Side-chain swaps in a nanobody against an Aquimonas DUF2845 protein

The target is a DUF2845 domain-containing protein from Aquimonas: MRRALILSLALLLPALASASPSHSERCGQSVITVGAPMTKLRACGTPWRIVTLVNEHGAAVAERWEFERDTGLALFTVQGGRVVRIERV

The starting binder is a 119-residue nanobody: QVQLVESGGGVVQPGRSLRLSCAASGFTFSSYGMGWYRQAPGKQRELVAYIISNGLETRYADSVKGRFTISRDNSKNTMYLQMNSLKPEDTAVYYCARLGKFSSPKDYWGQGTQVTVSS

Structure prediction before any mutation:
Amino acid sequence: MRRALILSLALLLPALASASPSHSERCGQSVITVGAPMTKLRACGTPWRIVTLVNEHGAAVAERWEFERDTGLALFTVQGGRVVRIERV
Amino acid sequence: QVQLVESGGGVVQPGRSLRLSCAASGFTFSSYGMGWYRQAPGKQRELVAYIISNGLETRYADSVKGRFTISRDNSKNTMYLQMNSLKPEDTAVYYCARLGKFSSPKDYWGQGTQVTVSS
């Protein structure tokens, strides 16, 4: 059975380590999970980069917030003011 | 104690260059991303450039792309900002910063160095 991995339009080049799914990321005593408000995510620190994700018409549909971790990166896709995806690199 | 000390600011004419340095101490420099921020009078502090801990990724404000270059020397615990083709709108206090990591979110700031671009 062949599995086709369909990556989103805004994924970075393969030259970086593959991003892997994550269910949650710890931020002090709290934990950020999918569904968390972006204000909770902002309280966890300053992202070093925010990437605007656009559809095929150039309209902004989401943002990817990128943070350094102790090892690698944590990536949070934010849509509609909420975290919709969490990834690690 | 985390310490960040900026140097290299000054008064220069438009079109000239300056190189800022940030000497870091009190932490494992190679484990943290570093950035330059600036604040002009009456304006909010803004990101100028950022470089991640291993030096492989950088980010620039649109207003400085192609003119400014951030770099780091992890063996000297020093970050640099090469500022070319300076404009009057680059006039600001420039701050060295160490942003917190996600699990440890505290940011640290230097005291700033003044850059003035004026004829």

The site consists mostly of strands and nearby loops. The nanobody's CDR2 loop lies against target Trp48, Arg49 and Glu68, and CDR1 also reaches target Glu68. From CDR3, Phe102 settles into a largely hydrophobic patch that includes target Leu41, Phe67 and Phe76.

Numbering runs sequentially along each chain, with no antibody scheme, and residues belong to the binder unless marked as the target's. All structures and binding outcomes here are computed, not measured. Each candidate is built on and compared with the baseline, the best design so far.

1. Does swapping Pro105 to Glu damage the interface? Prediction: No, it likely benefits binding. In CDR3, Pro105 only grazes target Cys44 and Gly45, and the glutamate makes no lasting contact, so the contacts don't explain the gain. Glu105 joins the baseline.

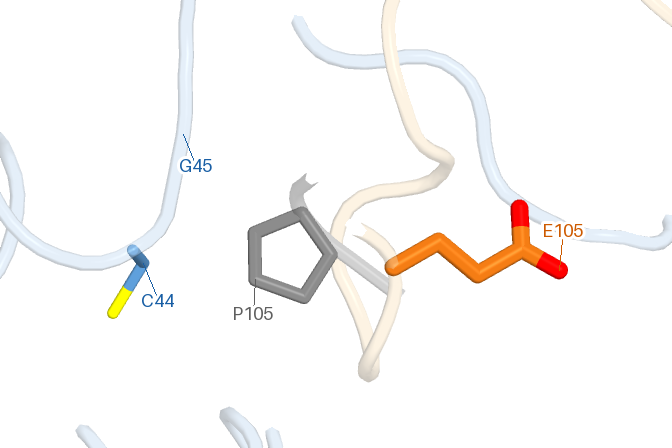
Pro105 to Glu near target Cys44 and Gly45, with the old side chain gray, the new one orange and target residues blue. Throughout, dashed lines are the polar contacts of just the one model drawn; the description keeps to bonds found in a majority of the models.

2. Can we make Tyr50 to His and Ser104 to Asp without losing binding? Prediction: No, binding likely drops. Tyr50 in CDR2 rests on target Trp48 and hydrogen-bonds to target Glu68, while Ser104 in CDR3 just brushes target Gly28. The candidate has no reliable modelled pose. Losing the tyrosine's contacts is a plausible cause, but either swap could be responsible.

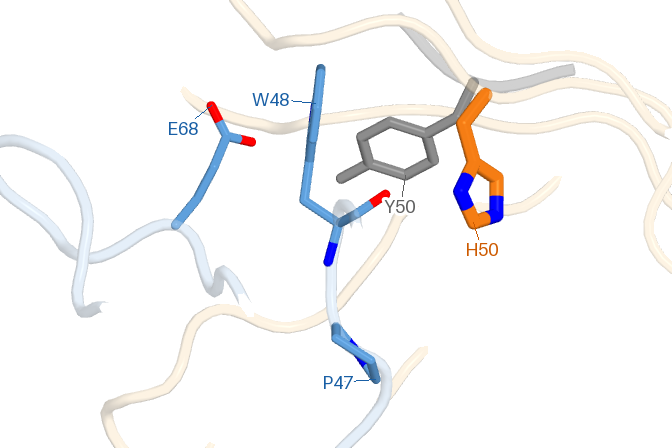
Tyr50 to His, with target Pro47, Trp48 and Glu68.

3. Should Ser103 to Pro be a priority? Prediction: No, binding falls sharply. Ser103 in CDR3 shares a backbone hydrogen bond with target Gly28. Proline lacks an amide hydrogen and restricts how the chain bends, which may be why this candidate cannot be placed with confidence.

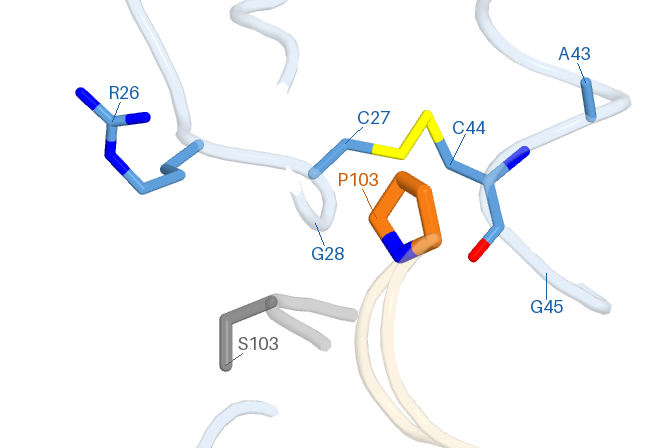
Ser103 to Pro, laid onto the baseline pose near target Cys27, Gly28 and Cys44.

4. Say we swap Lys101 to Phe: gain, loss or no real change? Prediction: A large loss. This CDR3 lysine lies along target Glu68 and Arg69 and hydrogen-bonds to the latter's backbone. No dependable pose emerges with phenylalanine, which offers neither a hydrogen-bond donor nor a positive charge for the nearby acids.

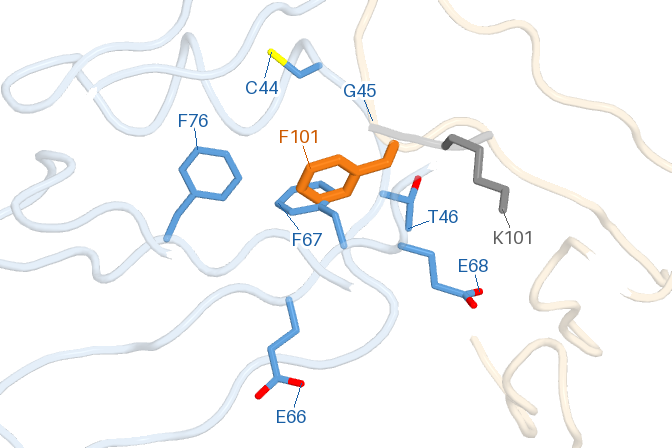
Lys101 to Phe, laid onto the baseline pose near target Thr46, Phe67 and Glu68.

5. Does pairing Lys101 to Gly with Phe102 to Val harm the interface? Prediction: Yes, binding likely suffers badly. The lysine side chain disappears, and a short branch replaces the ring that touches target Leu41, Phe67 and Phe76. The pose becomes uncertain. Valine may not reach far enough into the patch, though the two effects can't be separated.

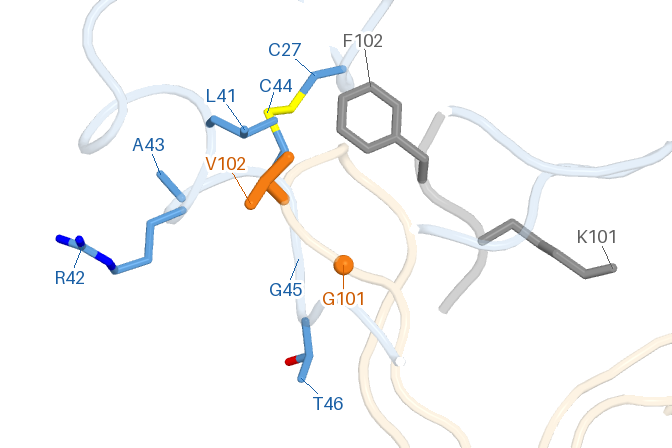
Lys101 to Gly and Phe102 to Val, laid onto the baseline pose near target Cys27, Leu41 and Cys44.

6. Can we order Ser53 to Asp without worrying about binding? Prediction: No, binding likely drops steeply. Ser53 in CDR2 hydrogen-bonds to target Glu68 through both backbone and side chain. Aspartate would put one negative charge against another, a likely reason that no convincing pose appears.

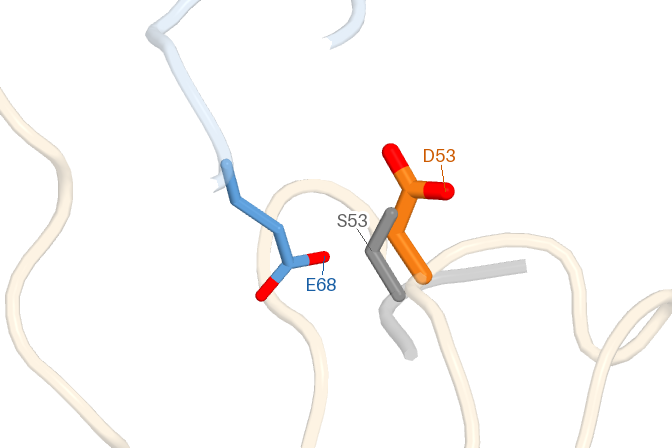
Ser53 to Asp, with target Glu68.

7. Does Leu99 to Phe deserve priority? Prediction: No, binding falls. Leu99 in CDR3 touches target Thr46 and Trp48. Phenylalanine keeps only the threonine contact, and Lys101 stops resting on target Glu68. The ring may be too bulky for the loop to sit as before.

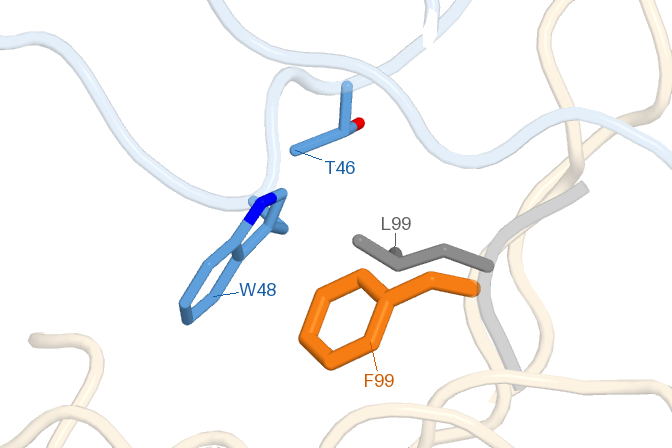
Leu99 to Phe, beside target Thr46 and Trp48.

8. Suppose we combine Ile52 to Trp and Ser103 to Trp: gain, loss or neither? Prediction: A large loss. Ile52 in CDR2 fits against target Trp48 and Glu68, and Ser103 bonds to the backbone of target Gly28. The candidate has no trustworthy pose, perhaps because a large ring crowds one or both spots.

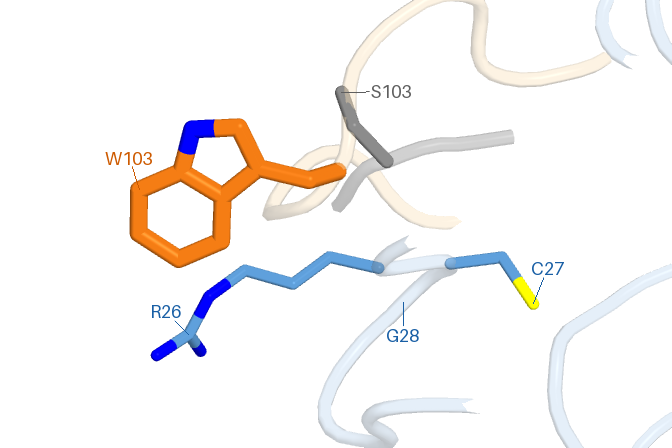
Ser103 to Trp, with target Arg26, Cys27 and Gly28.

9. Would Gly33 to Lys damage the interface? Prediction: Yes, binding likely suffers greatly. Gly33 in CDR1 hydrogen-bonds through its backbone to target Glu68. Lysine might seem a good partner for that acid, yet the candidate finds no clear pose. There is probably too little room for a side chain.

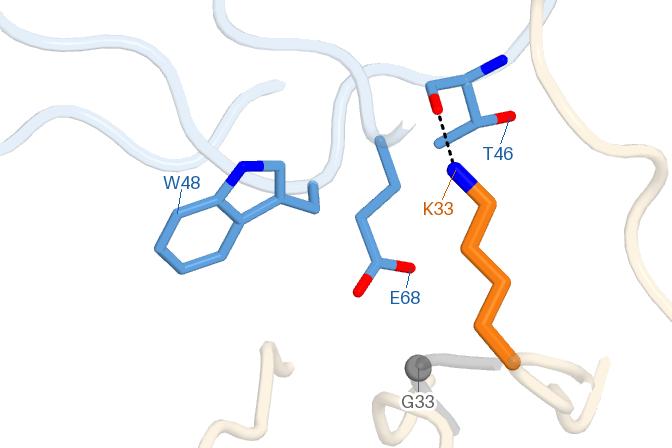
Gly33 to Lys, near target Thr46, Trp48 and Glu68.

10. Can we make Ser103 to Gly without giving up binding? Prediction: Yes, binding should improve greatly. The backbone hydrogen bond to target Gly28 stays, and another forms with the backbone of target Cys44. Small, flexible glycine probably lets the loop nestle closer, which also fits the poor showing of the candidates with proline or tryptophan here. Gly103 joins the baseline.

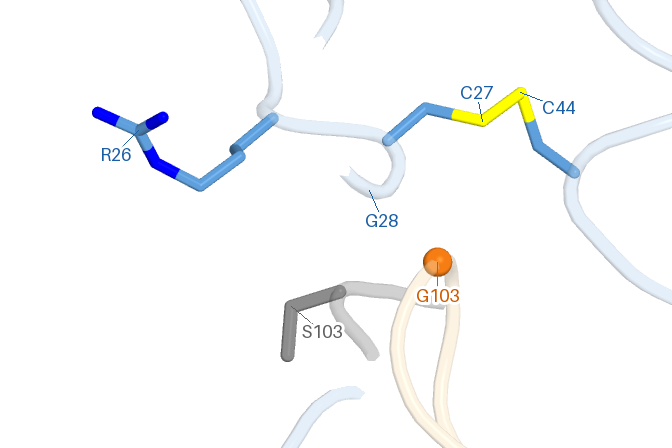
Ser103 to Gly, with target Arg26, Cys27, Gly28 and Cys44.

11. Should we prioritize Leu99 to Val together with Phe102 to Leu? Prediction: Yes, binding rises. Both smaller side chains touch less of the target, though Val99 keeps target Thr46 and Leu102 keeps target Glu25, Phe67 and Phe76. The pose shifts and brings in the framework: Tyr37 hydrogen-bonds to the backbone of target Trp48, and Leu47 meets target Trp48 and Arg49. That seems to outweigh the losses, which include Tyr50's hydrogen bond to target Glu68 and Glu57's salt bridge to target Arg49. Both swaps carry forward.

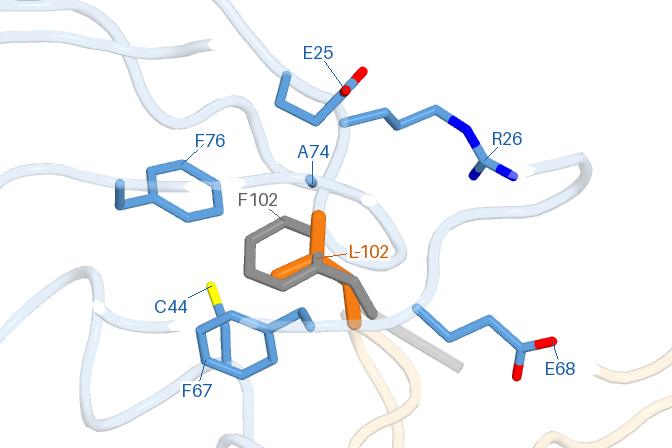
Phe102 to Leu, among target Glu25, Phe67, Glu68 and Phe76.

12. Say we put in Gly33 to Leu: gain, loss or no real change? Prediction: A large loss. The baseline still has Gly33's backbone bond to target Glu68, whereas the leucine candidate cannot be placed reliably. An uncharged side chain fares poorly just as lysine does, which points to crowding.

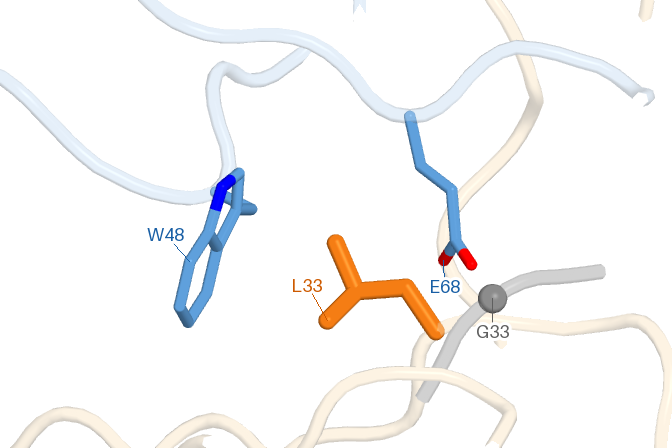
Gly33 to Leu, near target Trp48 and Glu68.

13. Do Tyr32 to Leu and Tyr50 to Pro together hurt the interface? Prediction: Yes, binding likely suffers severely. Position 32 in CDR1 loses its faint touch on target Glu68. Pro50 still meets target Trp48 but no longer target Glu68, and the CDR2 neighbours Ile52, Ser53 and Arg59 also lose contacts. A new salt bridge from Lys101 to target Asp70 doesn't compensate. Proline may distort CDR2, though neither swap is tested alone.

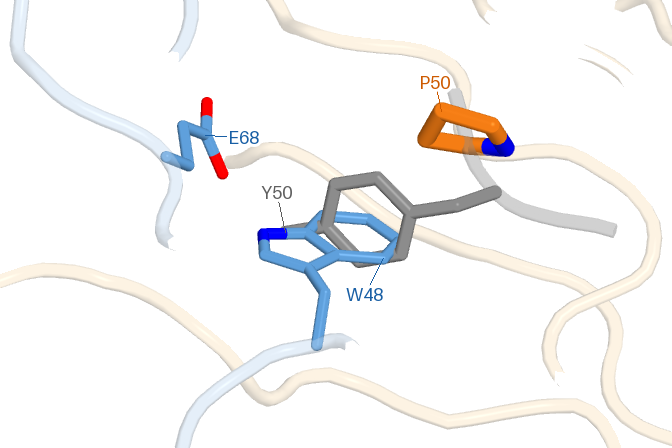
Tyr50 to Pro, with target Trp48 and Glu68.

14. Can we order Lys101 to Arg without losing binding? Prediction: Yes, binding should hold about steady. In this baseline the lysine only skims the target. Arginine forms salt bridges with target Glu68 and Asp70 and hydrogen-bonds to the backbone of target Arg69. These bring no clear gain, perhaps because charged groups must shed water to pair up. The baseline keeps Lys101.

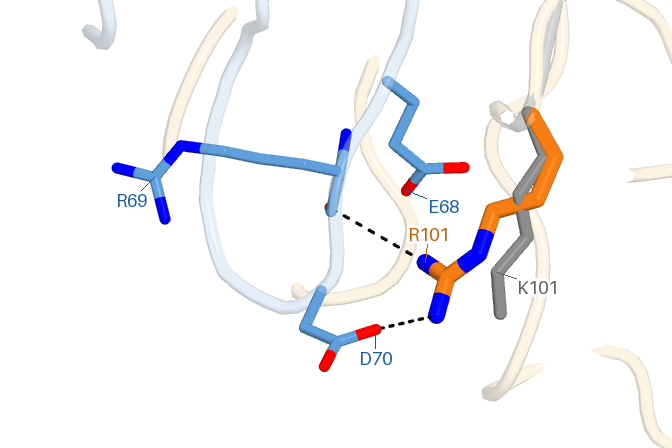
Lys101 to Arg, with target Glu68, Arg69 and Asp70.

15. Is changing Leu102 back to Phe worth prioritizing? Prediction: No, binding falls a long way. The ring regains target Leu41 and Cys44, but the pose shifts, and Tyr37 and Leu47 lose their hold on the strand carrying target Trp48 and Arg49. Filling the patch more fully appears to cost a better fit elsewhere.

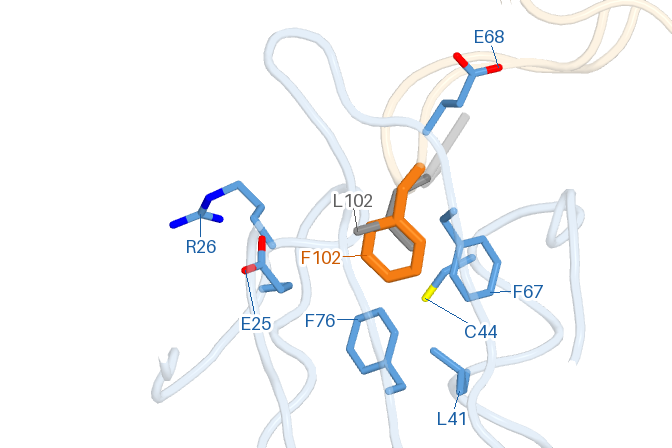
Leu102 to Phe, among target Leu41, Cys44, Phe67 and Phe76.

16. What about Gly33 to Ser: gain, loss or little change? Prediction: A large loss. Even this small polar side chain leaves the pose unresolved. Taken with lysine and leucine, it suggests that the backbone bond to target Glu68 depends on glycine's size or flexibility.

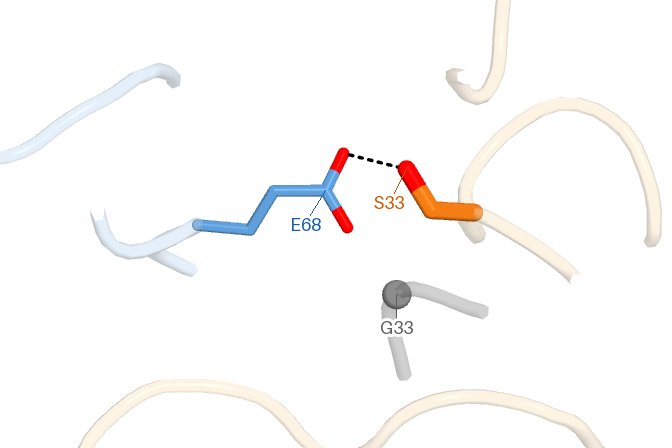
Gly33 to Ser, beside target Glu68.

17. Does returning Val99 to Leu damage the interface? Prediction: Yes, binding likely suffers heavily. Leucine reaches target Trp48 again and Tyr50 regains its hydrogen bond, but neighbouring Gly100 loses its backbone bonds to target Thr46 and Glu68. The longer side chain may push that stretch of CDR3 out of position.

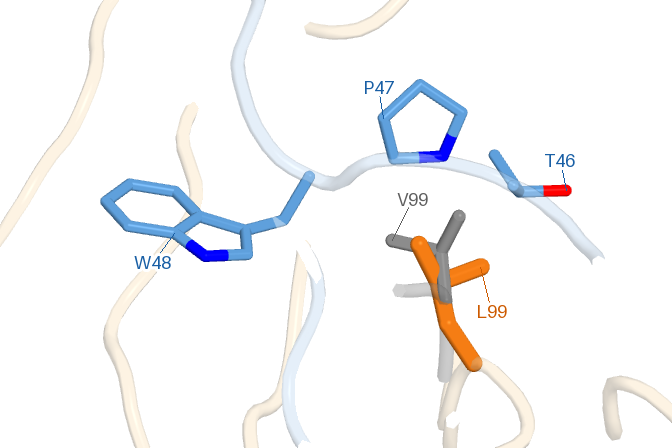
Val99 to Leu, with target Thr46, Pro47 and Trp48.

18. Can we combine Gly100 to Arg with Leu102 to Phe and keep binding? Prediction: No, binding likely drops sharply. Arg100 trades glycine's backbone bonds to target Thr46 and Glu68 for contacts with target Ala43 and Gly45. Phe102 covers more of the hydrophobic patch, but the pose shifts and the Tyr37 and Leu47 contacts go. Phe102 alone already brings a large predicted loss, so arginine's share is unclear.

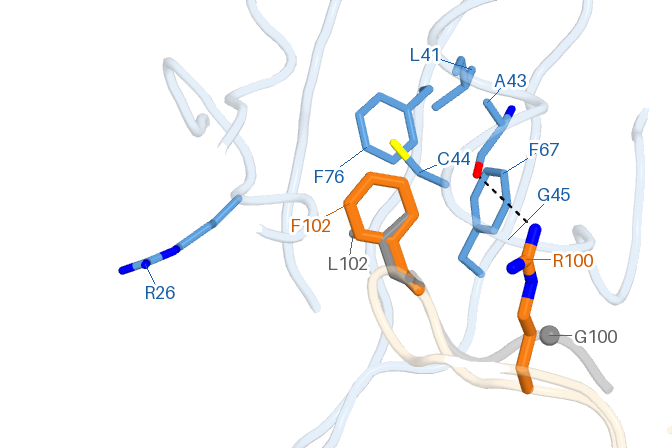
Gly100 to Arg and Leu102 to Phe, near target Ala43, Gly45, Phe67 and Phe76.

The best design overall is candidate 11, which carries Leu99 to Val, Phe102 to Leu, Ser103 to Gly and Pro105 to Glu. Its interface is modelled with confidence, and it is predicted to bind far better than the start.

Its sequence is: QVQLVESGGGVVQPGRSLRLSCAASGFTFSSYGMGWYRQAPGKQRELVAYIISNGLETRYADSVKGRFTISRDNSKNTMYLQMNSLKPEDTAVYYCARVGKLGSEKDYWGQGTQVTVSS

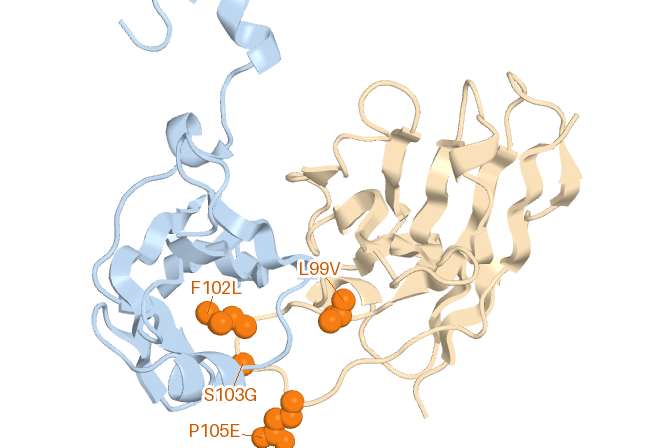
The whole final complex, with the target pale blue, the binder pale orange and side chains that differ from the start as orange spheres.

So what does this target want from a binder? The predictions favor a compact CDR3 whose backbone pairs with the target's: Gly100 with target Thr46 and Glu68, Leu102 with target Glu68, and Gly103 with target Cys44. They also favor modest hydrophobic side chains, with Val99 on target Thr46 and Leu102 on target Phe67 and Phe76. These two seem to work as a pair, since undoing either is very costly. Position 101 accepts lysine or arginine, and glutamate is preferred to proline at 105.

Outside CDR3, the favored design surrounds target Glu68 with Gly33, the hydroxyl of Ser53, aromatic Tyr50 and aliphatic Ile52. Arg59 and the framework residues Tyr37, Leu47 and Tyr60 hold the strand at target Trp48 and Arg49.

The predictions argue against replacing Gly33, an acid at 53, proline at 103, and phenylalanine at 99, 101 or, alongside Val99, 102. At this site, a larger side chain can touch more of the target and still lower predicted binding, so each swap is best judged by what happens across the whole interface.